The site on this Crp/Fnr family transcriptional regulator from Enterobacterales posed a mixed chemical problem. Hydrophobic side chains lay among charged residues and exposed loop backbone, so a binder had to cover greasy surface while giving partners to the polar groups around it.

Target sequence: MNDDIHITPYIAAAVDDELRKIIVDNGKKVTLNKREFFLKQGTINSFVYVHSGLLGRIRDTPLEFKQTHLEIIPAGRVANFLNFFSPGKARISIQALRNSEIYLTPYKTVYAIMENDRRIAHEFEQMYGANMETALRSCYCNFIFSCESRLISLFRAMIRNYGIMPDGNGWMLLPYKLTREEYSQIIFSSLLTLDNILLQWKKEGVYKKAKEGSYIHQSLPLRSIAYAP

Starting nanobody (VHH): QVQLQESGGGLVQAGGSLRLSCAASGNTFSIRSMGWYRQAPGKEREFVASILIIGVTNYADSVKGRFTISRDNAKNTVYLQMNSLKPEDTAVYYCAVRVGRGSYSYNLEFYWGQGTQVTVSS

Backbone model:
């Protein structure tokens, strides 16, 4: 139990069991279609918990960069929690990247429960801290690492979060079937840079695409991290 | 810390079906994925199928279309439905889980069951 909190760049830890139950039991279920915006530069005073599917938290960049920064929020995670401690009007965009089901649970309801149950308060503190450290590690990857190493770090995060098993030939099936555009937005690279990396890895025999998704060879995440010049 | 119990093996004629089960107990919160491997006499243990907690599945080429993996997350149990069995499927089938442990490595530990024998007669 106490050894299971794993902090990776790009993919935050799932909400622990007791807090998850509180959020779900006291929340309103909402269904979102693929590409539907739940929030577009808006605010809300509720947890946005991903029950199934995949959400994206989208950040605008300065216009001269022509880049969107994407944070993926998989099932088991909360997409909106910062307004809990910052009553100001921080504006965020949240989009369903795939068909998704979410729970909307008012901050006030959860706060009242936390005041009377230290176990729930502890799980909230762990969730908040893990998400903050994931954000810091993601920033370091995107500032410090080469684009190739950012993508390797994302694959490492997927393996650690999901325990992806290699097949008999060492191939690991990646989850989510992320698009090229989504990958480039997560690691904050151009599509051209991403495509060149993937093309080179295909030539090296460590990346391939199939109908069920993309595979990486288990040797790829073992490569050394290279820094941006 | 995680304990695995396989069941459902046995003897079956070629073309038949079996369903394997593996229940996990102990510190199951740490389980990230579950799967099946098999080992025939004189051969190395080989991957059969895996399933992630989010339901993503992967199969060895030799079993695609014949085997189906599924899991019950509430019971921490993985199943392998084996159809159209061939004598080449004869092996000891091992349940495997990958668990999250430690902060320093993306390579997760494997935990293995004791295995269950599957024998497919001609």
């Amino acid at each position: 139990m106490n050894d299971d909190i794993h902090i990776t760049p790009y993919i935050a830890a799932a909400v622990d069991d007791e807090l998850r139950k509180i959020i779900v039991d006291n929340g309103k279920k909402v269904t979102l279609n693929k590409r539907e915006f739940f929030l577009k530069q808006g605010t809300i005073n509720s947890f946005v918990y991903v029950h199934s599917g995949l959400l994206g938290r989208i950040r605008d960049t300065p216009l001269e960069f022509k880049q969107t920064h994407l944070e993926i929020i998989p099932a088991g995670r909360v997409a909106n929690f910062l307004n809990f401690f910052s009553p100001g009007k921080a504006r965020i965009s949240i989009q369903a990247l795939r068909n998704s089901e979410i729970y909307l649970t008012p901050y006030k309801t959860v706060y009242a429960i936390m005041e009377n149950d230290r176990r729930i308060a502890h799980e909230f503190e762990q969730m908040y801290g893990a998400n903050m450290e994931t954000a810091l590690r993601s920033c370091y990857c995107n500032f410090i690492f080469s684009c190739e190493s950012r993508l390797i770090s994302l694959f490492r995060a997927m393996i650690r979060n999901y325990g992806i098993m290699p097949d008999g030939n060492g191939w690991m099936l990646l989850p989510y079937k992320l698009t090229r555009e989504e990958y480039s937005q997560i690691i904050f690279s151009s599509l051209l840079t991403l495509d060149n990396i993937l093309l080179q890895w295909k030539k090296e025999g460590v990346y391939k695409k199939a109908k069920e998704g993309s595979y990486i060879h288990q040797s790829l995440p073992l490569r050394s991290i290279a820094y941006a010049p | 810390q995680v304990q695995l119990q396989e069941s459902g093996g046995g003897l079956v004629q070629a073309g038949g079906s079996l369903r394997l089960s593996c229940a996990a107990s102990g510190n199951t919160f740490s389980i990230r994925s579950m799967g099946w491997y098999r080992q025939a006499p004189g051969k190395e243990r080989e991957f059969v199928a895996s399933i992630l907690i989010i339901g993503v599945t992967n199969y060895a080429d030799s079993v695609k279309g014949r085997f189906t993996i599924s899991r019950d997350n509430a019971k921490n149990t993985v199943y392998l439905q084996m159809n159209s069995l061939k004598p080449e499927d004869t092996a000891v089938y091992y349940c495997a889980v990958r668990v999250g442990r430690g902060s320093y490595s993306y390579n997760l530990e494997f935990y293995w069951g004791q295995g269950t024998q599957v024998t497919v007669s001609s």

All structures here were predicted, and every verdict on binding was computed from those models rather than measured. Numbering is sequential along each chain, and residues are the binder's unless called the target's.

At the start, CDR2 lay against target Y162, I164, L173 and P175, while CDR3 reached target R160 and M165.

## Design 1: R98V, S103K, L108N

All told, the variant with R98V, S103K and L108N was predicted to bind the target more strongly than the starting nanobody. In CDR3, V98 gave up arginine's hydrogen bond to the backbone of target I164 but stayed against target G163 and M165. Where serine had only grazed the surface, K103 formed a salt bridge with target D16 and a hydrogen bond to target Q126. N108 replaced leucine's packing against target R160 with a hydrogen bond to its backbone. Better polar pairing may have helped, though no swap was tested alone. All three were carried forward in the running best.

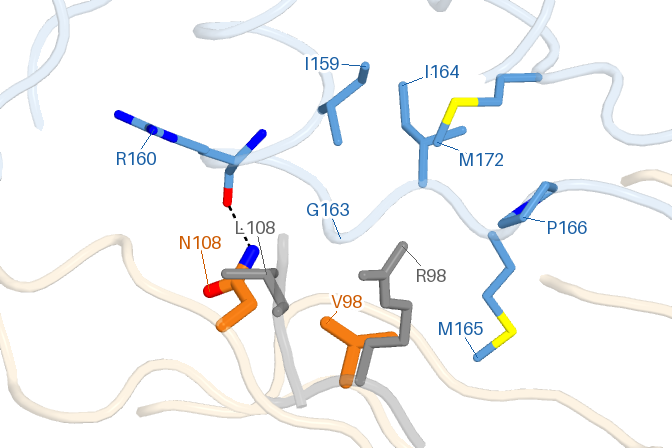
R98V and L108N near target R160, G163, I164 and M165, with old side chains gray, new ones orange and target residues blue. Here and below, any dashes link polar atoms that lie close in one sampled model; only those that persist from model to model count as bonds in the text.

## Design 2: T57A, Y106N

Bearing T57A and Y106N, the binder was predicted to bind more strongly. Position 57 in CDR2 only brushed target L173 either way. Y106 had spread over target T8, A13, R160 and N161. The smaller N106 still met target T8 and R160 and added hydrogen bonding to the backbone of target H6, partly through its own backbone. That pairing seemed the likelier source of the gain, although R32 also acquired a hydrogen bond to the backbone of target N161. Both swaps joined the running best.

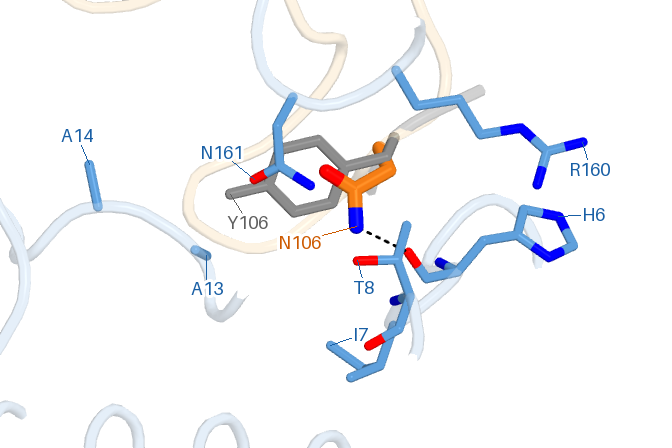
Y106N near target H6, T8, R160 and N161.

## Design 3: F29W, R32H

The thing to know about F29W with R32H is that the pair left the predicted interaction about the same. In CDR1, F29 had hardly reached target D16, and W29 found no lasting partner. H32 preserved arginine's hydrogen bond to the backbone of target N161 and its contact with target Y162, which plausibly explained the tolerance. Neither swap was kept.

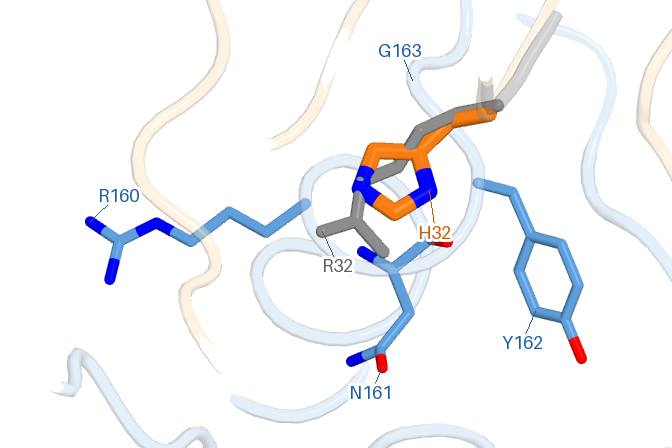
R32H beside target N161 and Y162.

## Design 4: G35F, N58D, Y104G

Consider G35F, N58D and Y104G. Relative to the running best, predicted affinity was sharply lowered. Y104 had rested against target A13, Q126, M127 and A130, a patch that glycine had no side chain to cover. D58 kept the hydrogen bond to target Y215 but brought a like charge near target D167. F35 reached target M165, while Y37, S50 and V98 lost it and the binder shifted. Lost packing, repulsion and crowding could each have contributed, and the swaps were dropped.

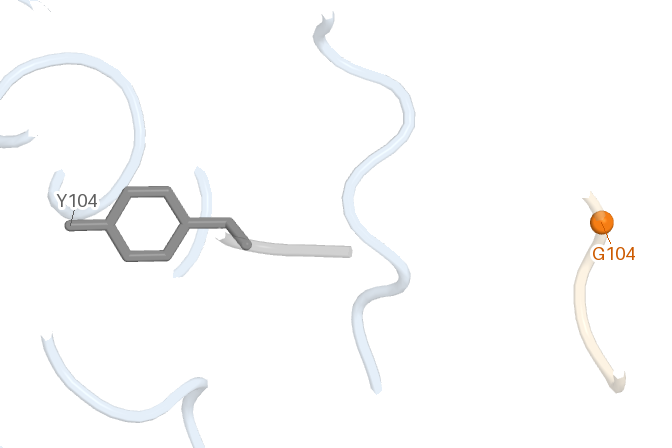
Y104G, with the old binder laid onto the new pose and no target residue close enough to draw.

## Design 5: N58S, N106Y, N108L

All told, the N58S, N106Y and N108L variant was predicted to bind more weakly, and it was set aside. S58 lost asparagine's contacts with target L173 and Y215. The other swaps restored the starting residues, exchanging hydrogen bonds to the backbone of target H6 and R160 for packing alone. This fitted the idea that exposed backbone suited small polar partners, though the loss at position 58 could also have mattered.

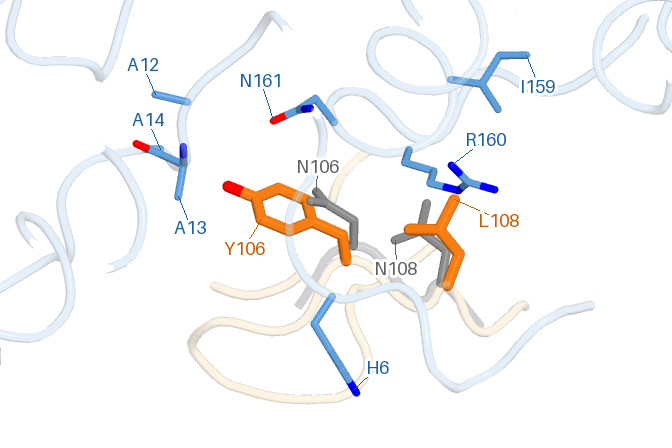
N106Y and N108L near target H6, A13, R160 and N161.

## Design 6: K103F, S105W

Bearing K103F and S105W, the binder was expected to bind less strongly, and the running best stood. K103 had formed salt bridges with target D16 and E123. In a shifted pose, F103 lay instead against a patch including target I159, P221 and L222, while W105 met target P166, M172 and Q218, where serine had only skimmed target H6. The new aromatic contacts apparently did not repay the loss of charge pairing and of the earlier fit.

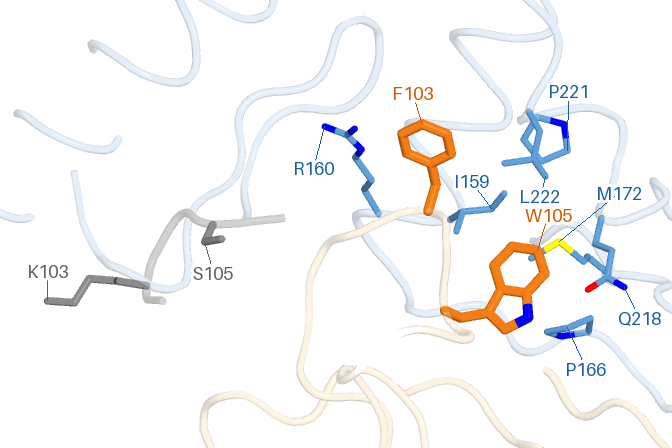
K103F and S105W near target I159, P166, M172 and L222, with the old binder laid onto the new pose.

## Design 7: R101Y, N107D

The thing to know about R101Y with N107D is that the pair weakened the modelled interaction. Y101 traded a salt bridge with target D4 for contact with target H6 and R160. N107 had touched target D4 and hydrogen-bonded to target H6, whereas D107 held nothing steadily. Removing a positive charge and adding a negative one probably suited this acidic stretch poorly. Neither swap was retained.

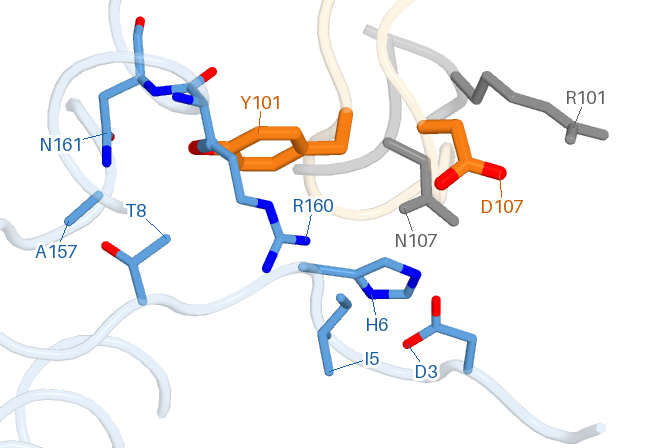
R101Y and N107D near target D3, H6 and R160, with the old binder laid onto the new pose.

## Design 8: F29R, I54W, N107L

Consider F29R, I54W and N107L. Computed affinity fell far below that of the running best, which stayed in place. R29 gained a salt bridge with target E18. The bulky W54 kept target Y162 but exchanged target P175 for target G76, and neighbouring I53 lost target Y162. L107 remained beside target H6 without asparagine's hydrogen bond. Disturbed CDR2 packing, the missing bond or both may have outweighed the new charge pair.

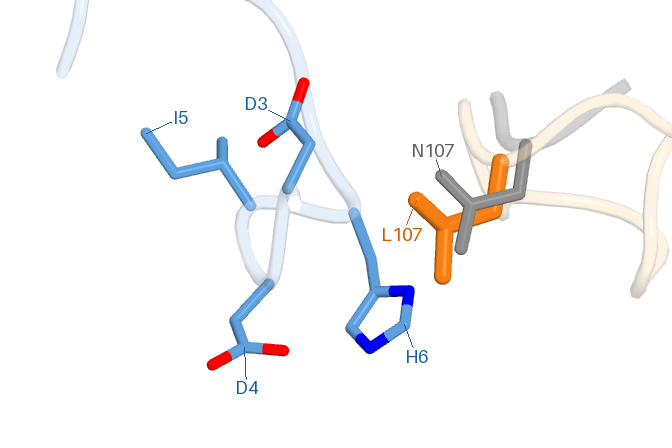
N107L beside target D3, D4, I5 and H6.

## Design 9: L52M, V98W, Y104L

All told, the L52M, V98W and Y104L variant was predicted to bind far more weakly and was discarded. M52 and W98 kept their predecessors' partners, but the binder shifted, and L104 left tyrosine's helical patch for target R156 and I159. Leucine may have been a poor substitute for the broad ring, or tryptophan too large to sit against target G163 and M165 without moving the binder.

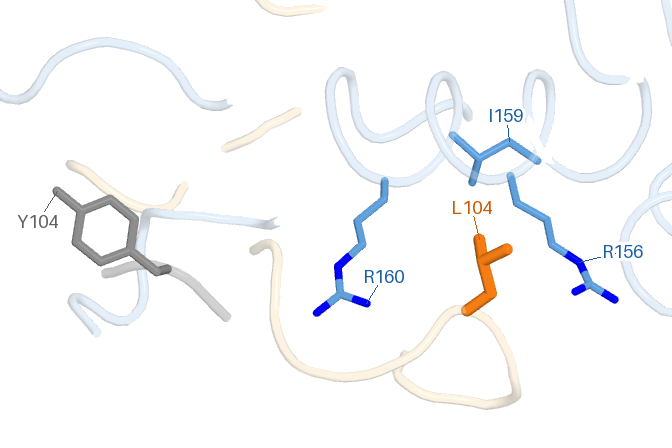
Y104L near target R156, I159 and R160, with the old binder laid onto the new pose.

## Design 10: I54Y, V98L, N107V

Bearing I54Y, V98L and N107V, the binder was predicted to bind far less strongly, and nothing was carried forward. It could not be placed reliably on the target, so no new contacts explained the result. The swaps had altered side chains that met target Y162, P175 and M165, and removed the amide beside target H6.

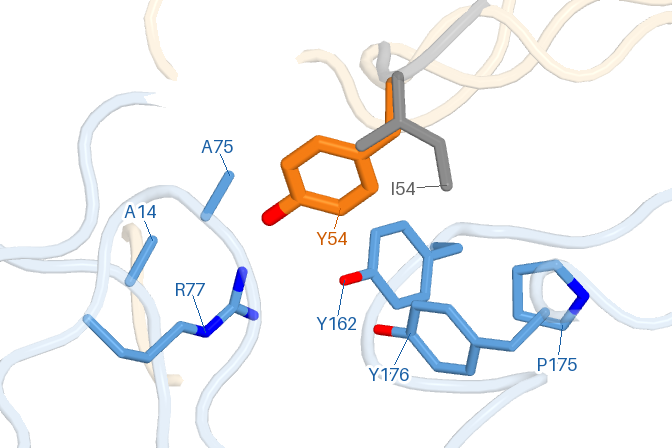
I54Y near target Y162, P175 and Y176, with the variant laid onto the earlier design's pose.

## Design 11: V98L, R101F

The thing to know about V98L with R101F is that the pair greatly weakened the predicted interaction. No trustworthy binding arrangement emerged, and the running best remained. Phenylalanine could not replace arginine's salt bridge with target D4, and leucine might have fitted less well than valine against target G163 and M165, but both explanations were conjecture.

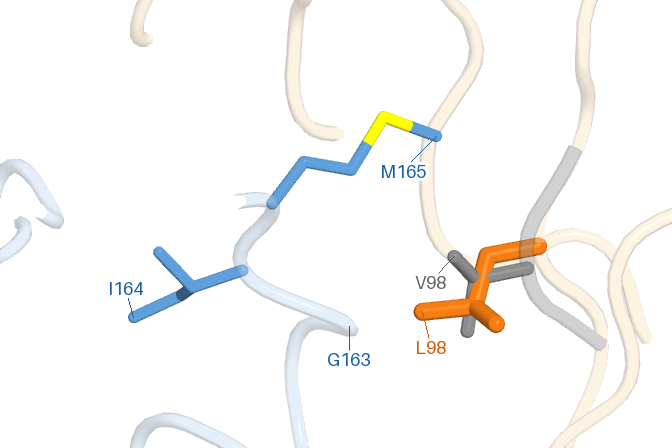
V98L beside target G163, I164 and M165.

## Design 12: I54L, Y104L

Consider I54L and Y104L. Relative to the running best, modelled affinity was much lower, and both were dropped. L54 stayed on target Y162 but moved from target P175 to target Y176. L104 lost the whole patch that tyrosine had covered and merely grazed target I7. That larger change pointed toward the missing ring, without clearing I54L.

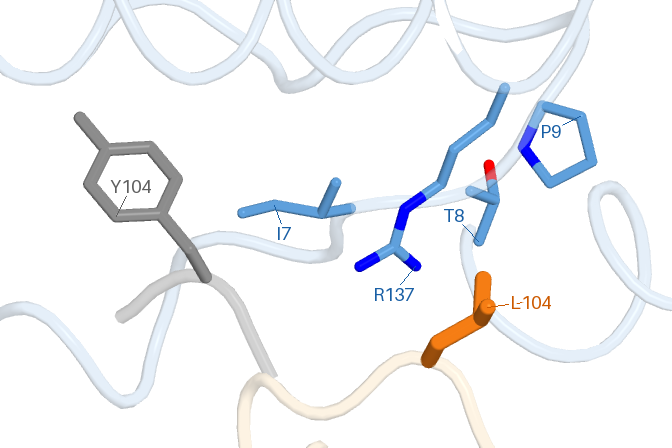
Y104L near target I7, T8, P9 and R137, with the old binder laid onto the new pose.

## Design 13: S33V, V56S, A57L

All told, the S33V, V56S and A57L variant was expected to bind far more weakly and was not kept. Its position on the target was too uncertain to read contacts from. S33V removed a hydroxyl where serine had bonded to the backbone of target G163, V56S put a polar group where valine had covered target L173 and P175, and A57L added bulk at the edge. Any of these could have been costly.

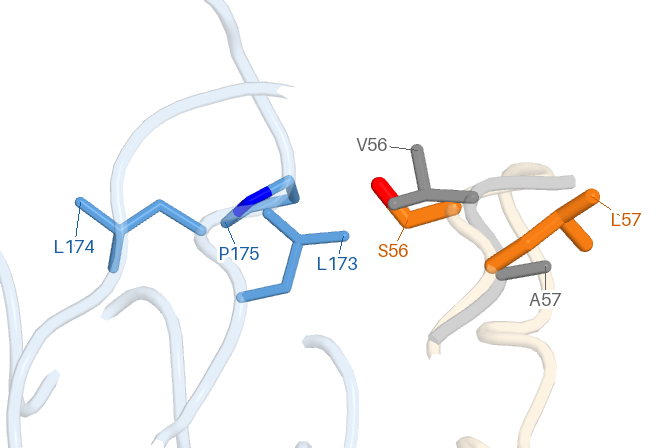
V56S and A57L near target L173, L174 and P175, with the variant laid onto the earlier design's pose.

## Design 14: F29H, R101G

Bearing F29H and R101G, the binder was predicted to bind with roughly unchanged strength, so the running best stayed. H29 turned a marginal contact into a hydrogen bond with target D17, while G101 lost the salt bridge with target D4. Either that bridge was dispensable or the histidine made up for it, which cautioned against blaming designs 7 and 11 on the loss of arginine alone.

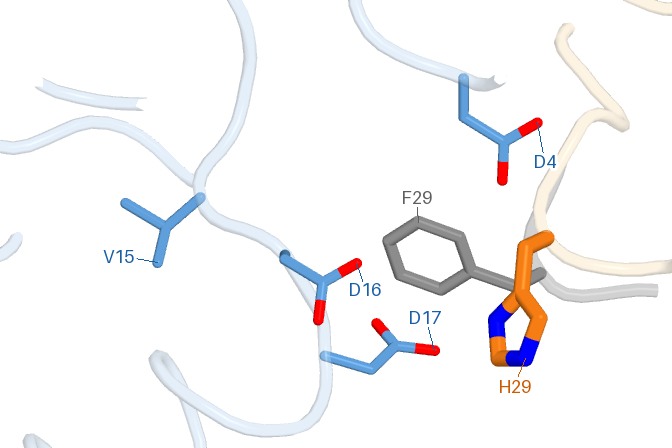
F29H near target D4, D16 and D17.

## Design 15: A96Y, V98I, Y104D

The thing to know about A96Y, V98I and Y104D is that together they weakened the computed interaction. Y96 made fuller contact with target M165 than alanine had, but Y37 and S50 lost theirs. I98 retained valine's partners. D104 left the helical patch and scarcely reached target H6, as might be expected of a carboxylate offered a largely nonpolar surface. The swaps were set aside.

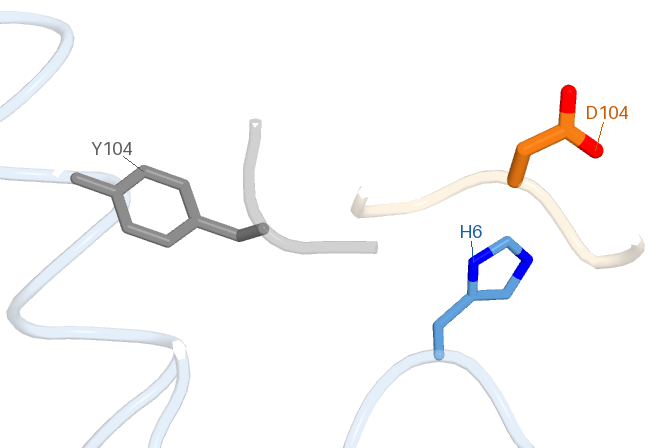
Y104D near target H6, with the old binder laid onto the new pose.

## Design 16: L52G, N107R

Consider L52G and N107R. Predicted affinity dropped steeply, and the running best held. With no dependable model of the complex, the cause stayed open. Glycine removed a side chain that had touched target Y162, I164 and P175, and arginine may have been too long to reproduce asparagine's bond to target H6.

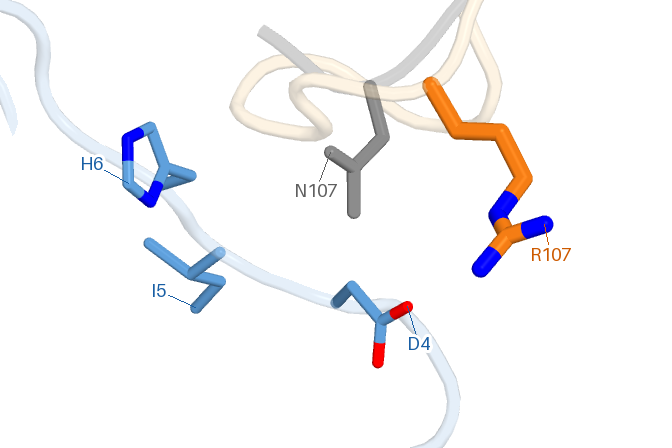
N107R beside target D4, I5 and H6.

## Design 17: R32I, V98Q

All told, the R32I and V98Q variant was predicted to bind far more weakly and was not adopted. I32 lost arginine's hold on target N161 and Y162, and Q98 lost valine's on target G163 and M165. The binder shifted, also breaking the salt bridge from K103 to target E123. A hydrogen-bond donor had become nonpolar and a compact nonpolar residue had become polar, plausibly mismatching both parts of this target segment.

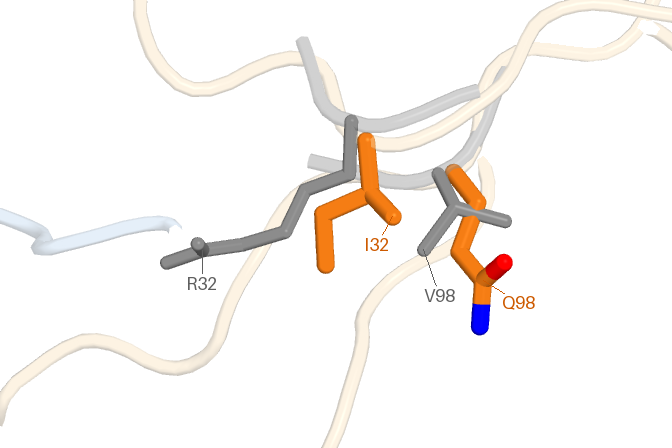
R32I and V98Q, with the old binder laid onto the new pose and no target residue close enough to draw.

## What the predictions favored

Design 2 was the best overall, carrying T57A, R98V, S103K, Y106N and L108N. Its interface was modelled with confidence, and its predicted binding was far stronger than at the start.

Final sequence: QVQLQESGGGLVQAGGSLRLSCAASGNTFSIRSMGWYRQAPGKEREFVASILIIGVANYADSVKGRFTISRDNAKNTVYLQMNSLKPEDTAVYYCAVVVGRGKYSNNNEFYWGQGTQVTVSS

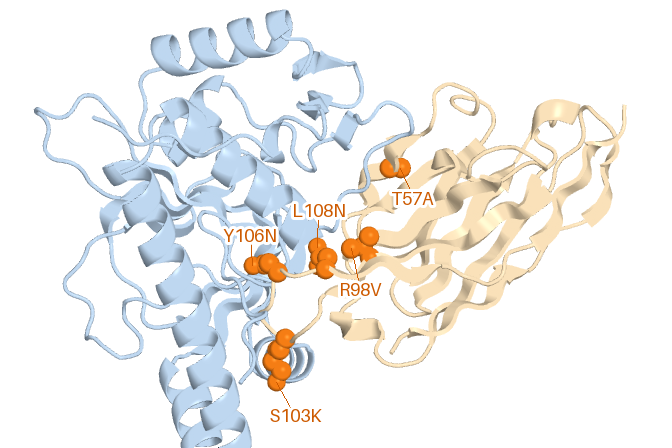
The whole final complex, with the target pale blue, the binder pale orange and side chains that differ from the start as orange spheres.

The predictions favored a hydrophobic centre of modest side chains: L52, I53, I54 and V56 over the target's Y162, I164, L173 and P175, and a compact V98 joining Y37, S50 and F110 around target M165. They also favored tyrosine at 104 against target A13, Q126, M127 and A130. Every design that replaced I54, V98 or Y104 fared worse, although swaps always came in groups, so individual roles remained inferences.

Around that centre, the models preferred matched polar partners. These were asparagines at 106, 107 and 108 for target H6 and the backbone of target R160, lysine at 103 for target D16 and E123, and hydrogen-bonding side chains at 32, 33 and 58, with histidine tolerated at 32. Position 29 looked permissive, and R101 could give way to glycine alongside F29H. The predictions argued against extra bulk in the centre, new acidic groups near target D4 or D167, and trading the polar contacts of K103 or the CDR3 asparagines for hydrophobic surface.